# Fitting a minibinder to a UVR domain-containing protein

The surface covered by this 78-residue minibinder mixed oily patches of leucine and aromatic side chains with a generous scattering of arginines. It belonged to a UVR domain-containing protein from Terriglobia, and the sequence shown may be just one domain. Every structure and binding effect described here was computed, not measured.

Target: METSFLAPPFALDELPDSPAVFVIHAGDAPPYLGRTARLRRRLKRLLDAPATPSRLLNLHQLATRVEYILTPSRLSSLLAFHQAARAHFPSEYIRLTRLRFPAYVKLLLANEFPRTQVTTRFSASQAIHYGPFRTRAAAERFEAQMLDLFQVRRCQEDLAPHPDHPGCIYGEMGRCLRPCQEIVSPAEYRSEVARLSQFIHSSGESLLTSVRAARDRSAGNLDFEDAQRHHARVQRIEQLLKLRDDLVTEAAHLRGVAVTPSALPGHVELRFFLDAVWLPPVLFRIAPESSGAMVPLDRRLREIAEPLAPPRISIRERAEHLALLARWFYSSWRDGEWLSFDSLETLPYRRLVRALARVAASSQPSRF

Starting binder: MDGMNPDLATSLRNLATIYAPSSLSEEEQREIIRADVADLAEDDPDITKADDGHTFTEEELWQLYKKFRDEYLAAKAQ

The binder's first helix lay across target residues including Y32, L33, F81 and L96. Its second faced the target's L56, L57, R41, R42 and R45, and its third reached R95. Each variant was compared with the parent, the best design up to that point.

## 1. D to N at position 7

Modeling suggested that, with D to N at position 7, the binder lost affinity. In the first helix, D7 had packed against target R35 and formed a salt bridge with it. The similarly sized but neutral asparagine kept the packing and hydrogen-bonded to R35's backbone, apparently a poor trade for the charge pair. Binder D36 also lost its hydrogen bond to target Y32.

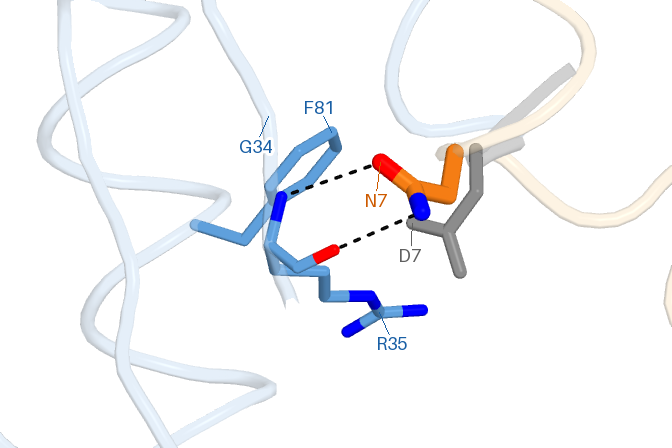
D to N at position 7 near target R35 and F81, with the old side chain gray, the new one orange and target residues blue. The close-ups each come from a single predicted structure, whose polar contacts are dashed; the text goes by what most predictions agree on, which may be fewer bonds.

## 2. E to W at position 42

With E to W at position 42, predicted recognition of the target deteriorated sharply. This second-helix glutamate had formed a salt bridge with target R41. The tryptophan variant could not be placed reliably, so its contacts were unknown, though a large ring may have been hard to accommodate there.

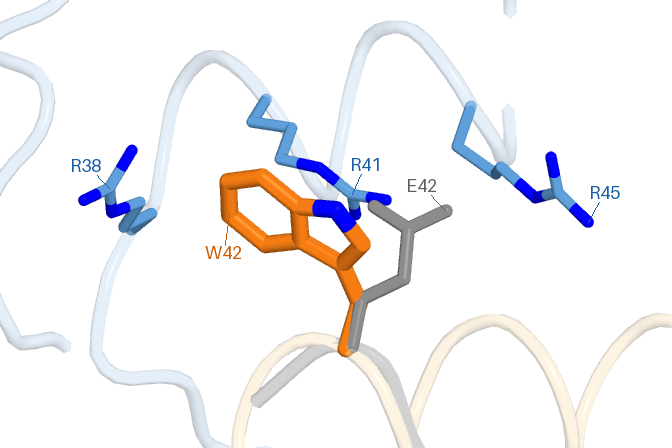
E to W at position 42, with target R38, R41 and R45.

## 3. D to E at position 7

In the presence of D to E at position 7, modeled binding appeared greatly diminished. No dependable arrangement of the complex emerged, even though glutamate carries the same charge as aspartate. Together with the asparagine result, this suggested that pairing with target R35 called for both a negative charge and a short reach.

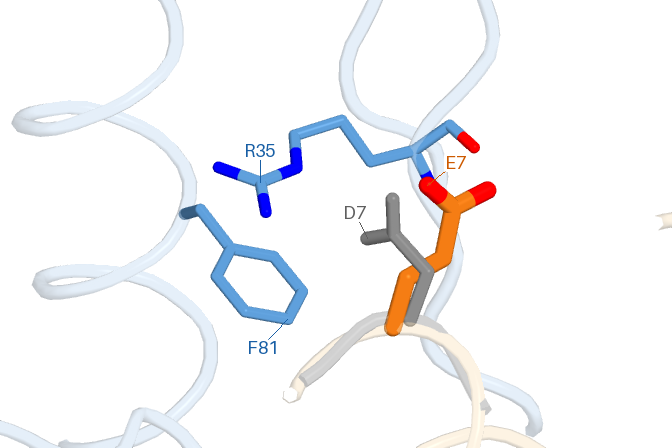
D to E at position 7, overlaid on the parent's pose beside target R35 and F81.

## 4. M to Y at position 4

When the binder took on M to Y at position 4, the result was a predicted loss of binding. This loop residue kept its backbone hydrogen bond to target R98, while the tyrosine added packing on R98 and a hydrogen bond to the backbone of target R95. However, binder M1 came away from R95, and binder D36 lost its hydrogen bond to target Y32. Those losses may have outweighed the local gains.

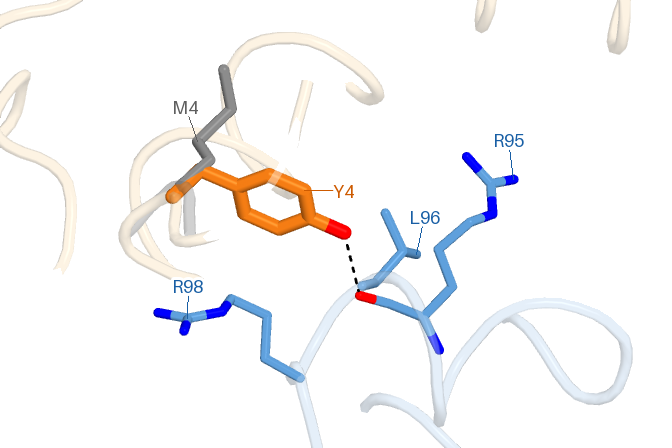
M to Y at position 4, with target R95, L96 and R98.

## 5. I to M at position 18

As for I to M at position 18, the binder ended up binding worse in the model. From the first helix, isoleucine had rested against target Y32 and L59. Methionine kept L59 but exchanged Y32 for L62. Both side chains are hydrophobic, so the compact, branched shape probably fitted better than a long, flexible one.

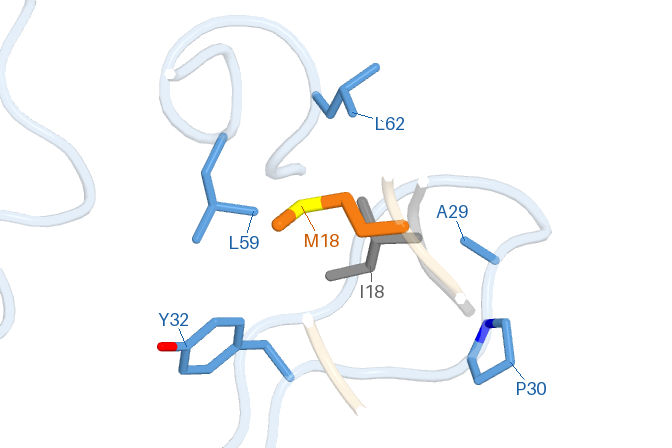
I to M at position 18, with target Y32, L59 and L62.

## 6. N to Q at position 14

Predicted engagement of the target waned dramatically with N to Q at position 14. This first-helix asparagine had nestled against target Y32 and L33 and hydrogen-bonded to the L33 backbone. The variant's placement was too uncertain to interpret. A strand backbone offers little give, so an amide extended by one carbon may have overshot its partner.

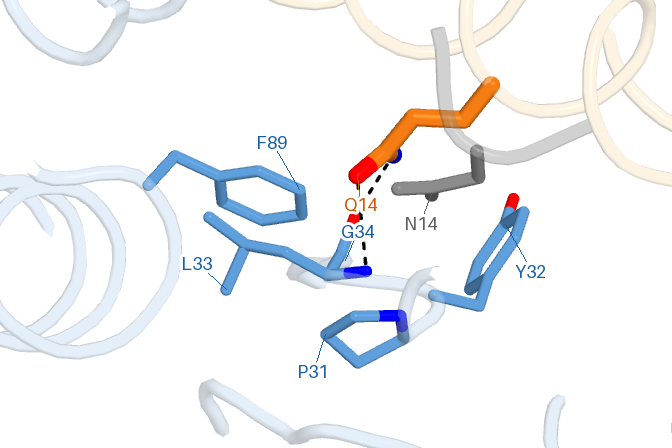
N to Q at position 14, with target Y32, L33 and G34.

## 7. P to G at position 6

Calculations suggested that P to G at position 6 cost the binder affinity. Near the start of the first helix, proline had packed against target T97 and R98, whereas glycine only grazed the area. Binder T10 gained contact with target L33, but binder D51 lost its salt bridge to R98. Having no side chain here plausibly loosened this end of the interface.

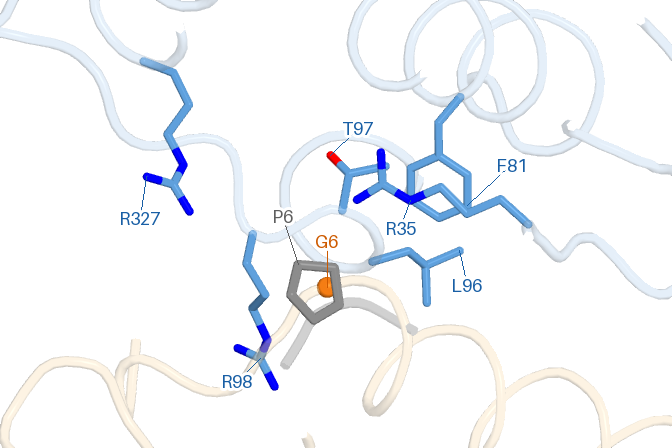
P to G at position 6, with target L96, T97 and R98.

## 8. Y to F at position 19

With Y to F at position 19, predicted recognition improved greatly. The first-helix tyrosine had only brushed target L57, N58 and L59, while phenylalanine settled against L57. Removing the hydroxyl likely let the ring sit on this oily loop without burying a polar group. The variant became the parent.

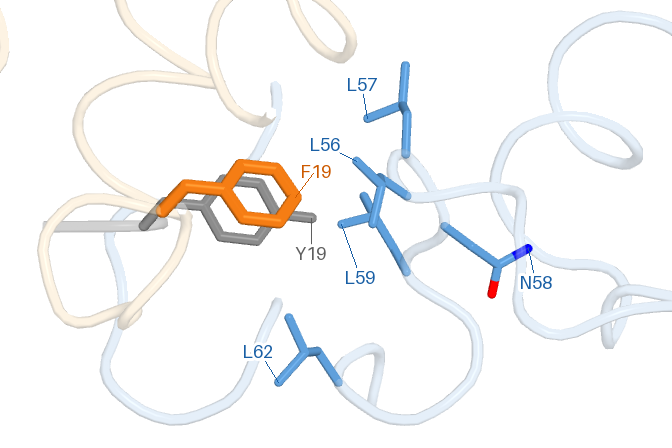
Y to F at position 19, with target L57, N58 and L59.

## 9. R to F at position 13

In the presence of R to F at position 13, computed binding appeared enhanced. Both side chains reached from the first helix to target F89, E92 and L96, but an aromatic ring probably suited that partly hydrophobic patch better than a charged group. Binder F68 shifted its packing from target L96 to R95, and binder E71 no longer sat close to the like-charged target E92. This mutation was carried forward alongside F19.

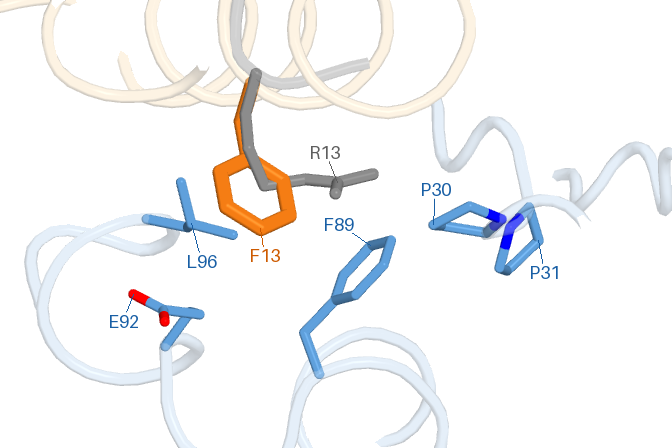
R to F at position 13, with target F89, E92 and L96.

## 10. I to V at position 32

Giving the binder I to V at position 32 produced essentially no change in predicted binding. Like isoleucine, valine packed from the second helix against target L56 and L57, so the extra carbon seemed dispensable. The parent kept I32.

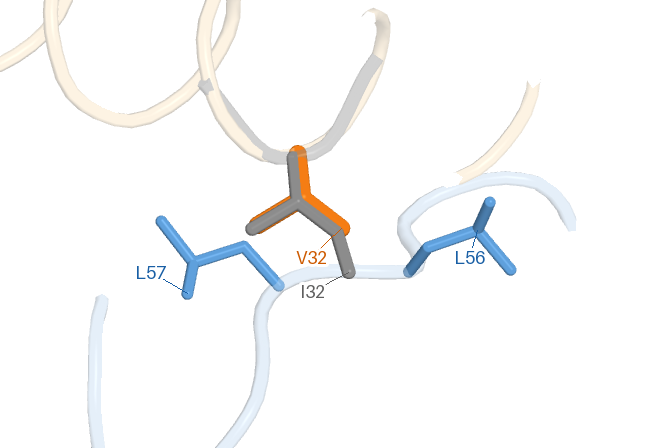
I to V at position 32, with target L56 and L57.

## 11. F to W at position 13

As for F to W at position 13, the modeled binder bound about as well as before. Tryptophan covered the same target residues, F89, E92 and L96, and binder F68 regained contact with L96. The patch seemed to accept either aromatic without rewarding extra size, and F13 stayed.

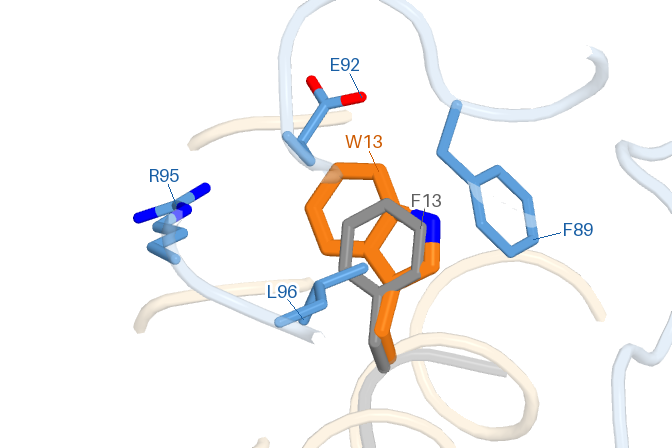
F to W at position 13, with target F89, E92 and L96.

## 12. P to S at position 6

Predicted engagement persisted largely unchanged with P to S at position 6. Serine preserved the packing on target T97 and R98 and added a hydrogen bond to target R35, while binder D39 gained a salt bridge with target R41. Set beside glycine, this suggested that a small side chain could stand in for the proline ring. The parent retained P6.

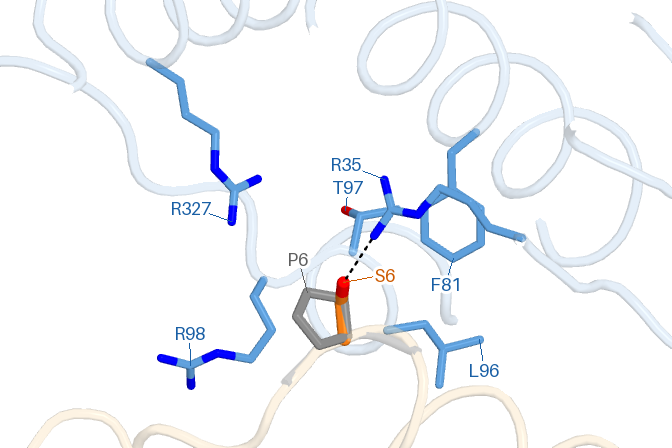
P to S at position 6, with target R35, T97 and R98.

## 13. E to V at position 42

Modeling suggested that the binder retained its affinity with E to V at position 42. Valine still touched target R41 but could not form the salt bridge. Its neighbors may have compensated: binder D39 paired with R41, and binder D43 with target R38, although D43 lost its hydrogen bonds to target T36 and A37. The earlier tryptophan result therefore more likely reflected bulk than lost charge. E42 remained.

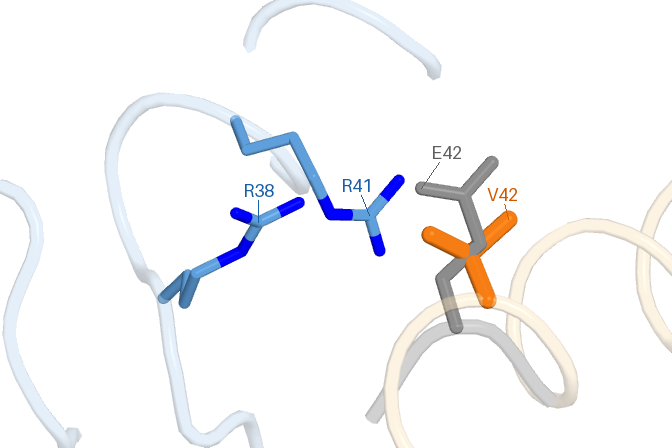
E to V at position 42, with target R38 and R41.

## 14. E to H at position 71

With E to H at position 71, predicted recognition continued much as before. The third-helix glutamate had formed a salt bridge with target R95, while histidine merely skimmed target E92. Binder K67 was also no longer close to R95, and relief of that repulsion may have offset the loss. The mutation was not kept.

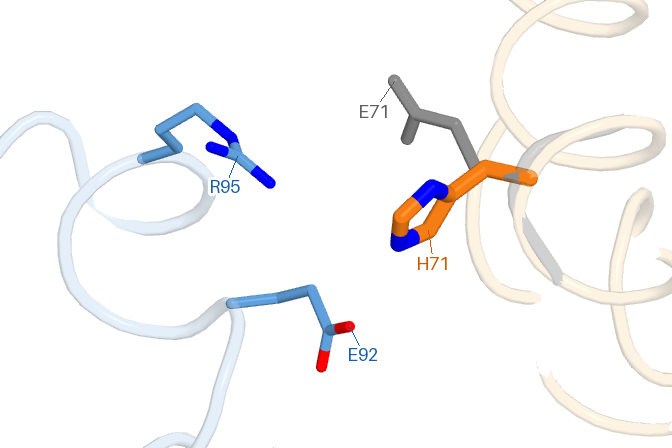
E to H at position 71, with target E92 and R95.

## 15. T to V at position 10

In the presence of T to V at position 10, modeled binding appeared about the same. Valine matched this first-helix threonine's packing on target L33 and F81 and also reached target L96, as did binder F68. The two side chains have similar shapes, which may have mattered more than polarity. T10 stayed.

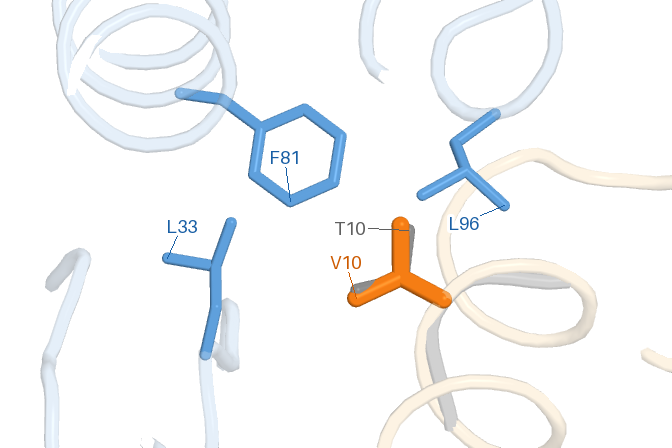
T to V at position 10, with target L33, F81 and L96.

## What the target wants from a binder

The best design combined Y to F at position 19 with R to F at position 13. It was predicted to bind far better than the starting binder, and its interface was modeled with confidence.

Final binder: MDGMNPDLATSLFNLATIFAPSSLSEEEQREIIRADVADLAEDDPDITKADDGHTFTEEELWQLYKKFRDEYLAAKAQ

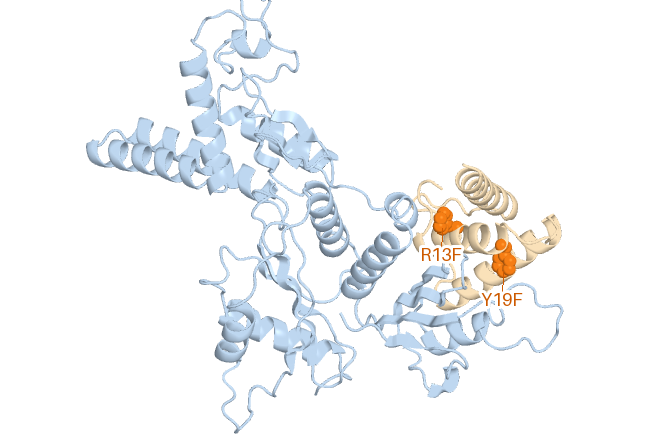
The final complex, with the target pale blue, the binder pale orange and the side chains that differ from the start as orange spheres.

The predictions favored a closely fitted first helix. They preferred phenylalanine at binder position 19 against target L57, phenylalanine or tryptophan at 13 against target F89 and L96, and isoleucine at 18 against target Y32. They also favored short, precise polar side chains: binder D7 for target R35, and binder N14 for the target's L33 backbone.

Other binder positions were more forgiving, accepting proline or serine at 6, threonine or valine at 10, and isoleucine or valine at 32. Acidic residues in the second helix complemented the target's arginines, although the salt bridge from binder E42 appeared dispensable, as did that from E71 in the third helix.

The predictions argued most strongly against lengthening binder residues 7 or 14, placing tryptophan at 42, or keeping the tyrosine hydroxyl at 19. They also disfavored neutralizing 7, or introducing tyrosine at 4, glycine at 6 or methionine at 18.